Binder variants against the bacterial N-acetyltransferase GCN5

The target is a bacterial GCN5 N-acetyltransferase, with this sequence: MNFVFPHPLDTPRLRLRTFREEDAAPLFAMMSDPEVMRYWNTPPWTTPAQAREAILRDSQALADGEYLNLAIERREDGQLLGSCILFHFEKGSRRAELGYCLARAAQGRGYMGEALRRLLAFAFDEIDLNRLEAEIDPRNRPSAASLERLGFRQEGLLAQRWIVSGEVSDSALYGLLAEHWRNR

The starting minibinder is: SRYLEELERRIRRLRVYIQILREMLEEDEEKPWLPPELRERFEEQLERDERELAEAEEEYRREARREAASR

The predicted pose of the binder on its target:
């Protein structure tokens, strides 16, 4: 995908912005938390260096147009609440995949729905995507509910798609079209 | 003009904020999930944003007429 991220994406309570060096500590705290990572397809992080390396990699990926990973910051106090990402761009088909997570303390307060609505508006209305996809563990009911409230529909199930630390899990595939976003 | 472009961007941001708030409040009415204090804050924010949008739209119309009249 070839685009420039010219400015933060704001909501009433949140700022979606690129990660920066001072985010490393709270990012590591979030990505090392087993409950946050429970249904993730990689194990929790174990060293703080992983956060610094991820922030550097995210900066390069943005410059290259490969993916856009955004910190979800609470505007009131500047606290890092989570992250959301647009990735796996397919330019010719105007399609991308999204991912997201919240720190444990931020869950249950409507932050994810608020952040994702802003990200969807960016994806569909500003960079003119036609389709967004998401892949989740079907046992992750809160994530499924969030996607469904945003208008995503389950389109498939991939049996035993992941083996993480010896645990086998399925993936549910969700899709949302720009037409359905406009008509919601 | 640059001023009109700035007003248009402000109007678009306000419309995004308002849409987010309306959808979240509508979901909460159908199946409550927001803490009551947060719902009240959302309702207050929505009222403020709607007033601000109306003001920005009126200013846009005024400035657009002014620029047309100066031709």
């Amino acid at each position: 995908m070839n685009f420039v991220f010219p400015h933060p994406l704001d909501t009433p309570r949140l700022r979606l912005r690129t990660f920066r060096e001072e985010d490393a500590a709270p990012l590591f705290a979030m990505m090392s938390d087993p409950e946050v990572m429970r249904y993730w397809n990689t194990p929790p992080w174990t060293t703080p260096a992983q956060a610094r390396e991820a922030i550097l990699r995210d900066s390069q990926a943005l410059a290259d147009g490969e993916y856009l990973n955004l910190a979800i910051e609470r505007r009131e106090d500047g606290q890092l609440l989570g992250s959301c990402i647009l990735f796996h761009f397919e330019k010719g088909s105007r399609r991308a995949e999204l991912g997201y997570c919240l720190a444990r303390a931020a869950q249950g307060r409507g932050y994810m729905g608020e952040a994702l609505r802003r990200l969807l508006a960016f994806a569909f209305d500003e960079i003119d995507l036609n389709r967004l996809e998401a892949e989740i563990d079907p046992r992750n009911r809160p994530s499924a509910a969030s996607l469904e409230r945003l208008g995503f529909r389950q389109e498939g199930l991939l049996a035993q798609r992941w083996i993480v630390s010896g645990e086998v899990s399925d993936s549910a595939l969700y899709g949302l079209l720009a037409e359905h976003w406009r008509n919601r | 003009s640059r001023y009109l472009e700035e007003l248009e961007r402000r109007i678009r941001r306000l419309r995004v904020y308002i849409q987010i708030l309306r959808e979240m409040l509508e979901e909460d009415e159908e199946k409550p999930w927001l803490p009551p204090e947060l719902r009240e804050r959302f309702e207050e924010q929505l009222e403020r944003d709607e007033r601000e949008l109306a003001e920005a739209e009126e200013e846009y119309r005024r400035e657009a007429r002014r620029e047309a009249a100066s031709r």

All structures and effects described here come from a structure prediction model, not from measurements, and may not reflect real binding.

1. If the binder takes on L21A, its engagement with the target will likely be impaired. Alanine removes most of a hydrophobic side chain from helix 1, which could cost helix packing or binding surface. The model places neither version on the target with confidence, so no particular contact can be blamed. The starting design remains the reference, meaning the best design so far.

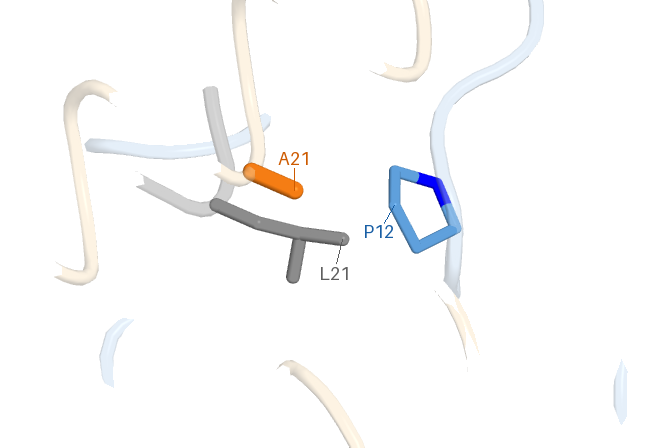
L21A near target P12, with the old side chain in gray, the new one in orange and target residues in blue. Each close-up shows one of several predicted models, with close polar atoms joined by dashes; a bond that most other predictions lack is treated as absent in the text.

2. Once E23D and L38F are made, the predicted interaction is undermined. The first replacement shortens an acidic side chain in helix 1, and the second puts an aromatic ring in helix 2. Aspartate suits helices less well than glutamate, but with both binding modes uncertain, the cause stays open.

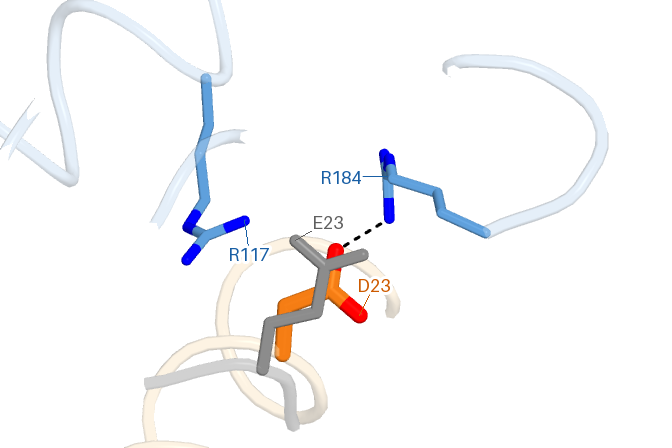
E23D, shown with target R117 and R184.

3. For V16Y with F42Y, expected affinity is compromised. Position 16 in helix 1 becomes much bulkier, while the ring at 42 in helix 2 gains a hydroxyl. There is still no trustworthy placement to explain the drop, and the pair is dropped.

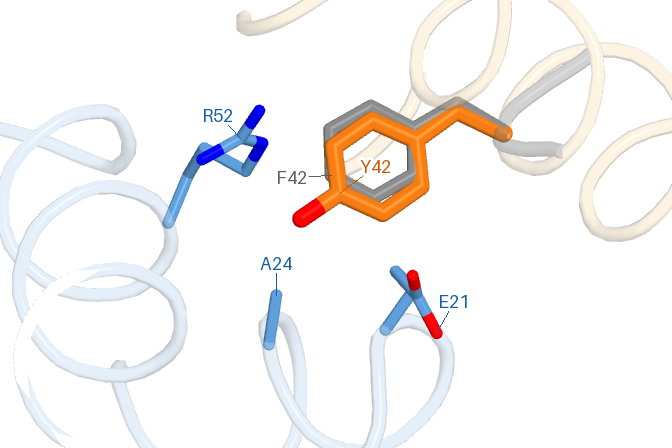
F42Y with target E21, A24 and R52, the old binder overlaid on the new pose.

4. If the binder takes on Y17D and F42Y, engagement will likely be weaker. A large ring in helix 1 gives way to a short acid, and the model again cannot settle on a binding mode. F42Y is common to this variant and the previous one, but it is never tested alone.

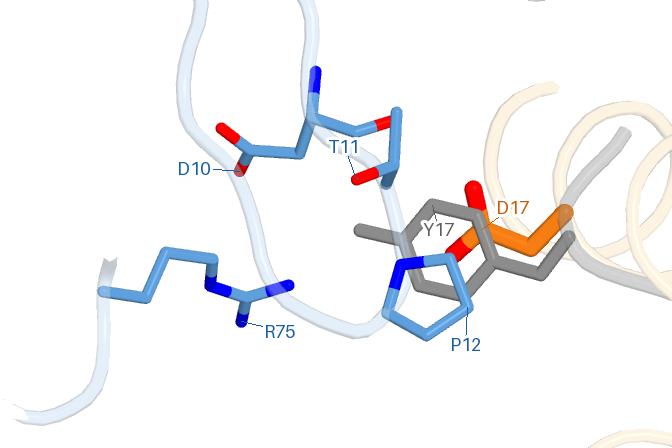
Y17D, shown with target D10, T11, P12 and R75.

5. Once I20V and E23S are in, the modelled interaction suffers. Both replacements shrink helix 1 side chains, and serine also removes a negative charge. The binder's location remains too uncertain to tie the result to either change.

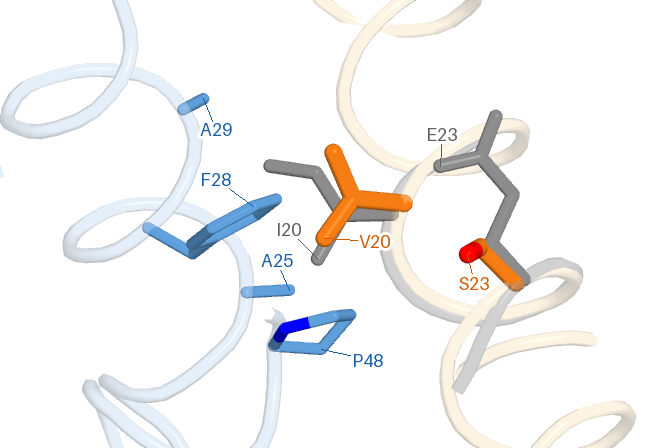
I20V and E23S with target A25, F28, A29 and P48, the old binder overlaid on the new pose.

6. For Q19W with L38W, predicted affinity is essentially unaltered. A tryptophan on each helix adds plenty of aromatic surface, yet yields no well-defined complex. The starting design stays the reference.

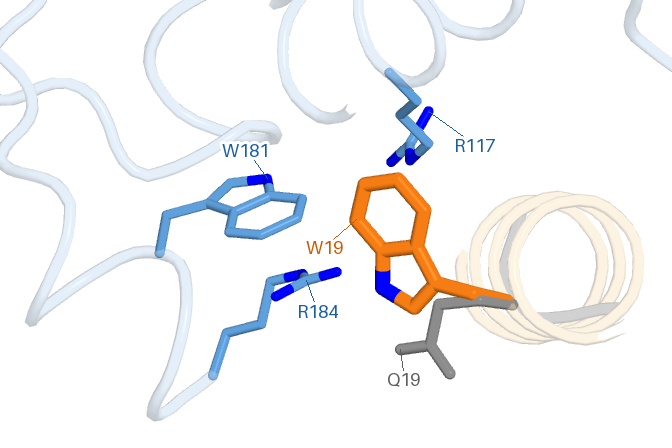
Q19W, shown with target R117, W181 and R184.

7. With I20Q, engagement will likely be impaired. A branched hydrophobic side chain in helix 1 becomes a polar amide. That may remove useful nonpolar surface, although there are no reliable contacts to check the idea against.

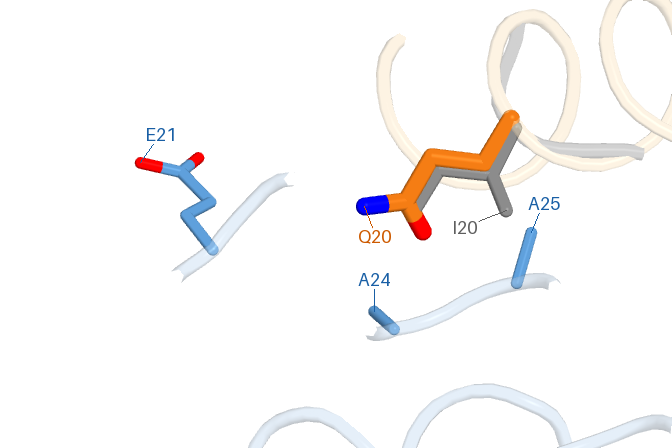
I20Q with target E21, A24 and A25, the old binder overlaid on the new pose.

8. Once Q19R is made, the predicted interaction is strengthened, and this variant becomes the reference. The model now places the binder confidently. In helix 1, I20 sits against target T11, R117 and R118, Y17 covers target D10, T11 and P12, and E23 forms salt bridges with target R117 and R184. The new R19 itself only grazes target W181 and R184, so its own contacts hardly explain the gain. It may help indirectly, by favoring this placement of the helix.

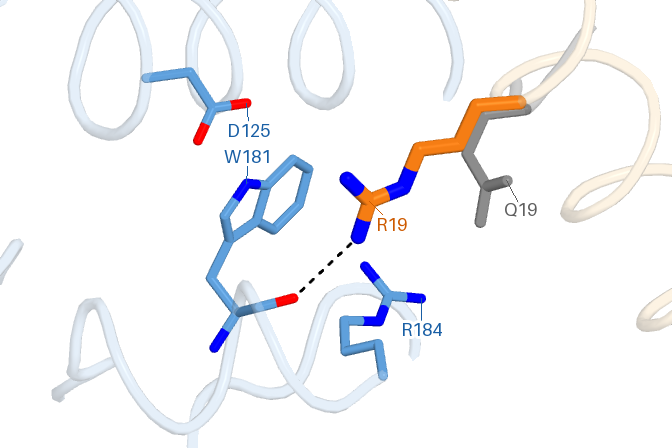
Q19R, shown with target D125, W181 and R184.

9. For I20V on this new reference, expected affinity is severely compromised. I20 rests against target T11 and the helical residues R117 and R118, whereas with valine the model loses its confident placement altogether. Only one methylene group is gone, which suggests that the full reach of isoleucine is needed here. That would also fit the earlier results with valine and glutamine.

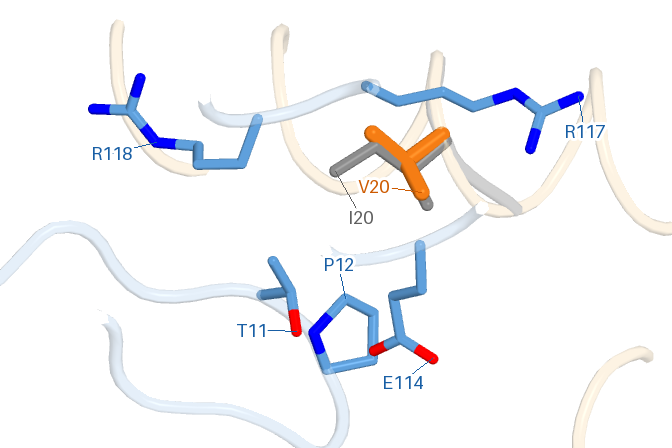
I20V with target T11, P12, E114, R117 and R118, the variant overlaid on the earlier design's pose.

10. If the binder takes on I20W and F42E, engagement will likely be greatly impaired, and no dependable binding mode survives. Tryptophan may be too large for the space I20 occupies between the target's loop and helix. Meanwhile, glutamate removes the helix 2 ring that lies against target R13, and an opposite charge need not make up for that surface. Either replacement could be responsible.

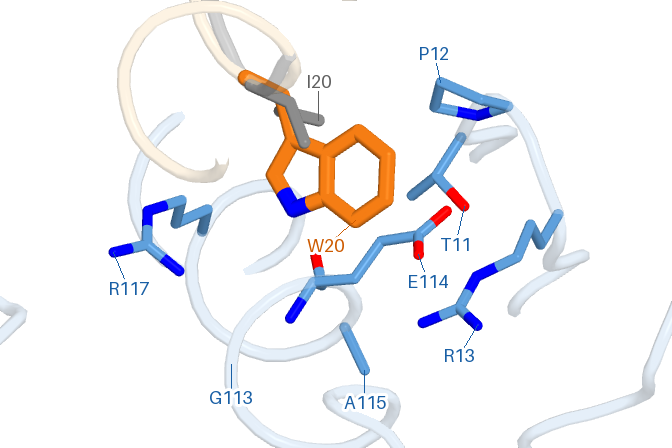
I20W with target T11, P12, R13, G113, E114, A115 and R117, the variant overlaid on the earlier design's pose.

11. Once Y17R and E23H are made, the predicted interaction is badly undermined. In the reference, Y17 hydrogen-bonds to target R75 as well as covering the D10 to P12 loop, and E23 pairs with target R117 and R184. The variant has no convincing placement. Charge is a plausible reason, since one replacement brings a cation toward R75 and the other removes the arginines' acidic partner, but their effects cannot be separated.

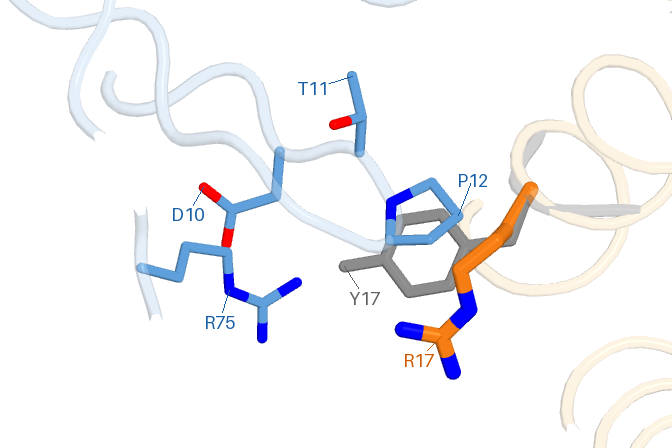
Y17R with target D10, T11, P12 and R75, the variant overlaid on the earlier design's pose.

12. For Y17E, predicted affinity is improved, making this the reference. Glutamate keeps the contact with target P12 but gives up tyrosine's contacts with D10 and T11 and its hydrogen bond to R75. Binder M24 also loses touch with target G110. These losses do not explain a gain. A negative charge near target R75 may help, even though no salt bridge appears here. The acid in variant 4 did not help, but it was shorter, came with F42Y and lacked R19 alongside it.

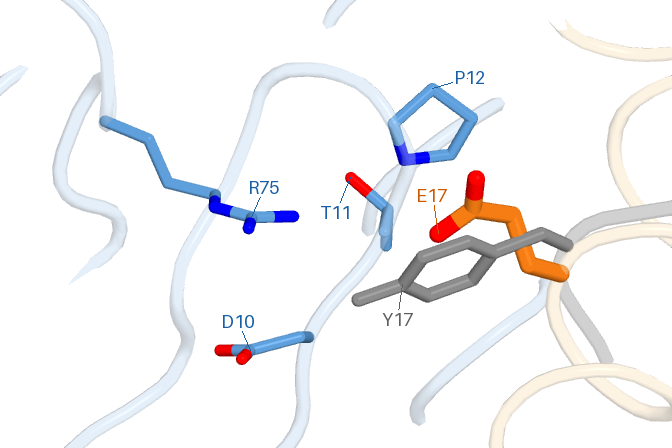
Y17E, shown with target D10, T11, P12 and R75.

13. If the binder takes on Q45L and S70A, engagement will likely be enhanced, and both are carried forward. Q45 in helix 2 has no stable contact with the target, while leucine reaches target P12, a nonpolar ring well suited to a hydrophobic partner. Position 70, near the binder's C-terminus, makes no lasting contact as either residue. The leucine offers the more visible explanation, but neither replacement is tested alone.

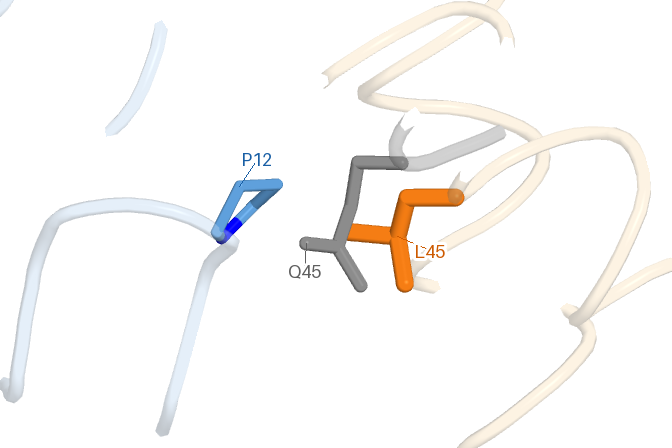
Q45L, shown with target P12.

14. Once R41M is made, the modelled interaction is weakened. R41 in helix 2 has no persistent target contact, whereas methionine lies against target R13. Binder E17 also gains a contact with target T11 and a salt bridge to R75, and binder E23 gains one to target R184. Against that, binder R19 loses its packing and backbone hydrogen bond with target W181. This mixed exchange does not clearly account for the drop, and R41 stays.

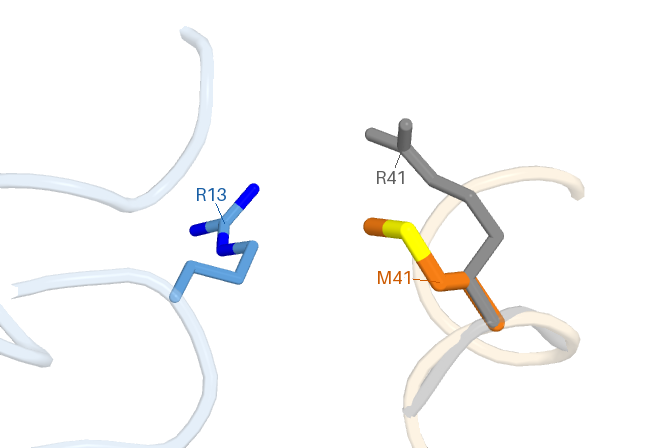
R41M with target R13, the old binder overlaid on the new pose.

15. For E17Q, expected affinity is sharply compromised. E17 rests on target P12, while glutamine only brushes target D10, T11 and R75. Binder R19 shifts from target W181 to R184, and binder E23 gains a salt bridge to R184. Because glutamine is nearly the same shape as glutamate, the result suggests that a side chain of this size depends on its negative charge here, probably because of target R75. E17 is kept.

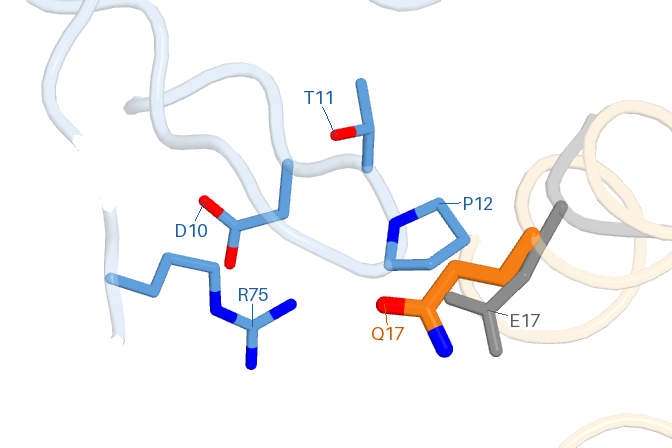
E17Q, shown with target D10, T11, P12 and R75.

16. With L38I, engagement will likely be enhanced, and the replacement is kept. Leucine in helix 2 touches target R13, while isoleucine meets target R109 in another loop. Binder E17 gains target T11 and a salt bridge to R75, and binder I20 gains target P12. Branching closer to the backbone may let the helices seat a little differently. Binder R19 loses its hold on target W181, as in variants 14 and 15, so that loss alone does not seem to decide the outcome.

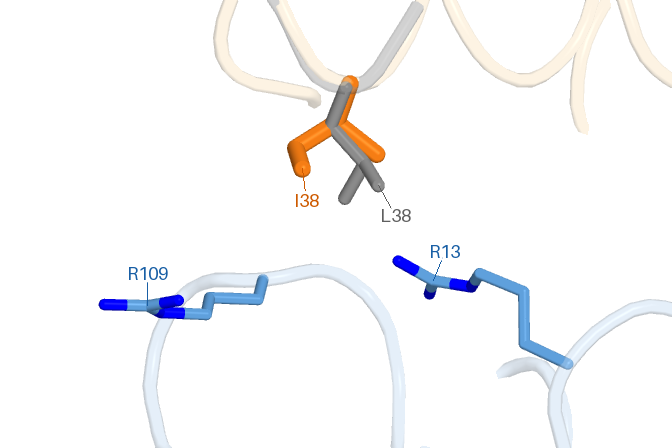
L38I with target R13 and R109, the old binder overlaid on the new pose.

The best design overall is variant 16, which carries Y17E, Q19R, L38I, Q45L and S70A. It has a confidently modelled interface and is predicted to bind far better than the start.

Its sequence is: SRYLEELERRIRRLRVEIRILREMLEEDEEKPWLPPEIRERFEELLERDERELAEAEEEYRREARREAAAR

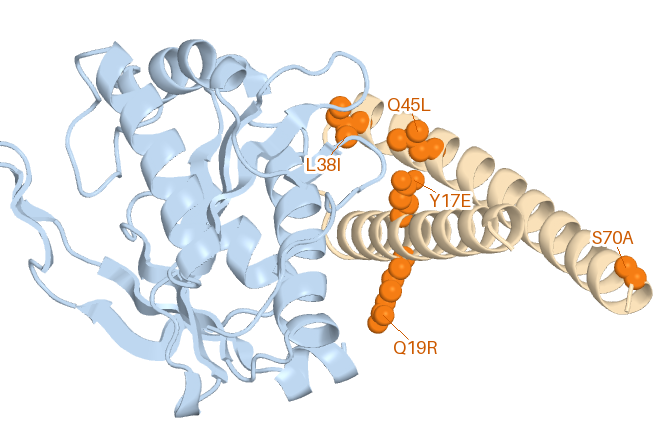
The final complex, with the target in pale blue, the binder in pale orange and the side chains that differ from the start as orange spheres.

For this target, the predictions favor a helix that presents a hydrophobic center flanked by acids. Binder I20 is that center, touching target T11, P12, E114, R117 and R118. Around it, binder V16 meets target R118, L21 meets P12, and M24 lies along target G113, E114 and R117. The acids answer the target's arginines, with E17 pairing with R75, E23 with R117 and R184, and E27 with R117.

At the edges, the binder's R13 touches target D10, its loop residue W33 covers target G110 and R149, and I38 and F42 rest against target R109 and R13, respectively. Of these contacts and the central ones, those of R13, M24, E27 and W33 are untested by replacement. Arginine is favored at binder position 19 despite ending up near the like charge of target R184. L45 and A70 are favored as a pair, although neither shows a steady contact in the final model.

The changes most clearly disfavored are shortening I20 and swapping E17 for its neutral amide. A polar residue at 20, alanine at 21 and methionine at 41 also fare worse. Tryptophan at 20, arginine at 17 and replacements of E23 or F42 look risky too, though that evidence comes only from paired changes.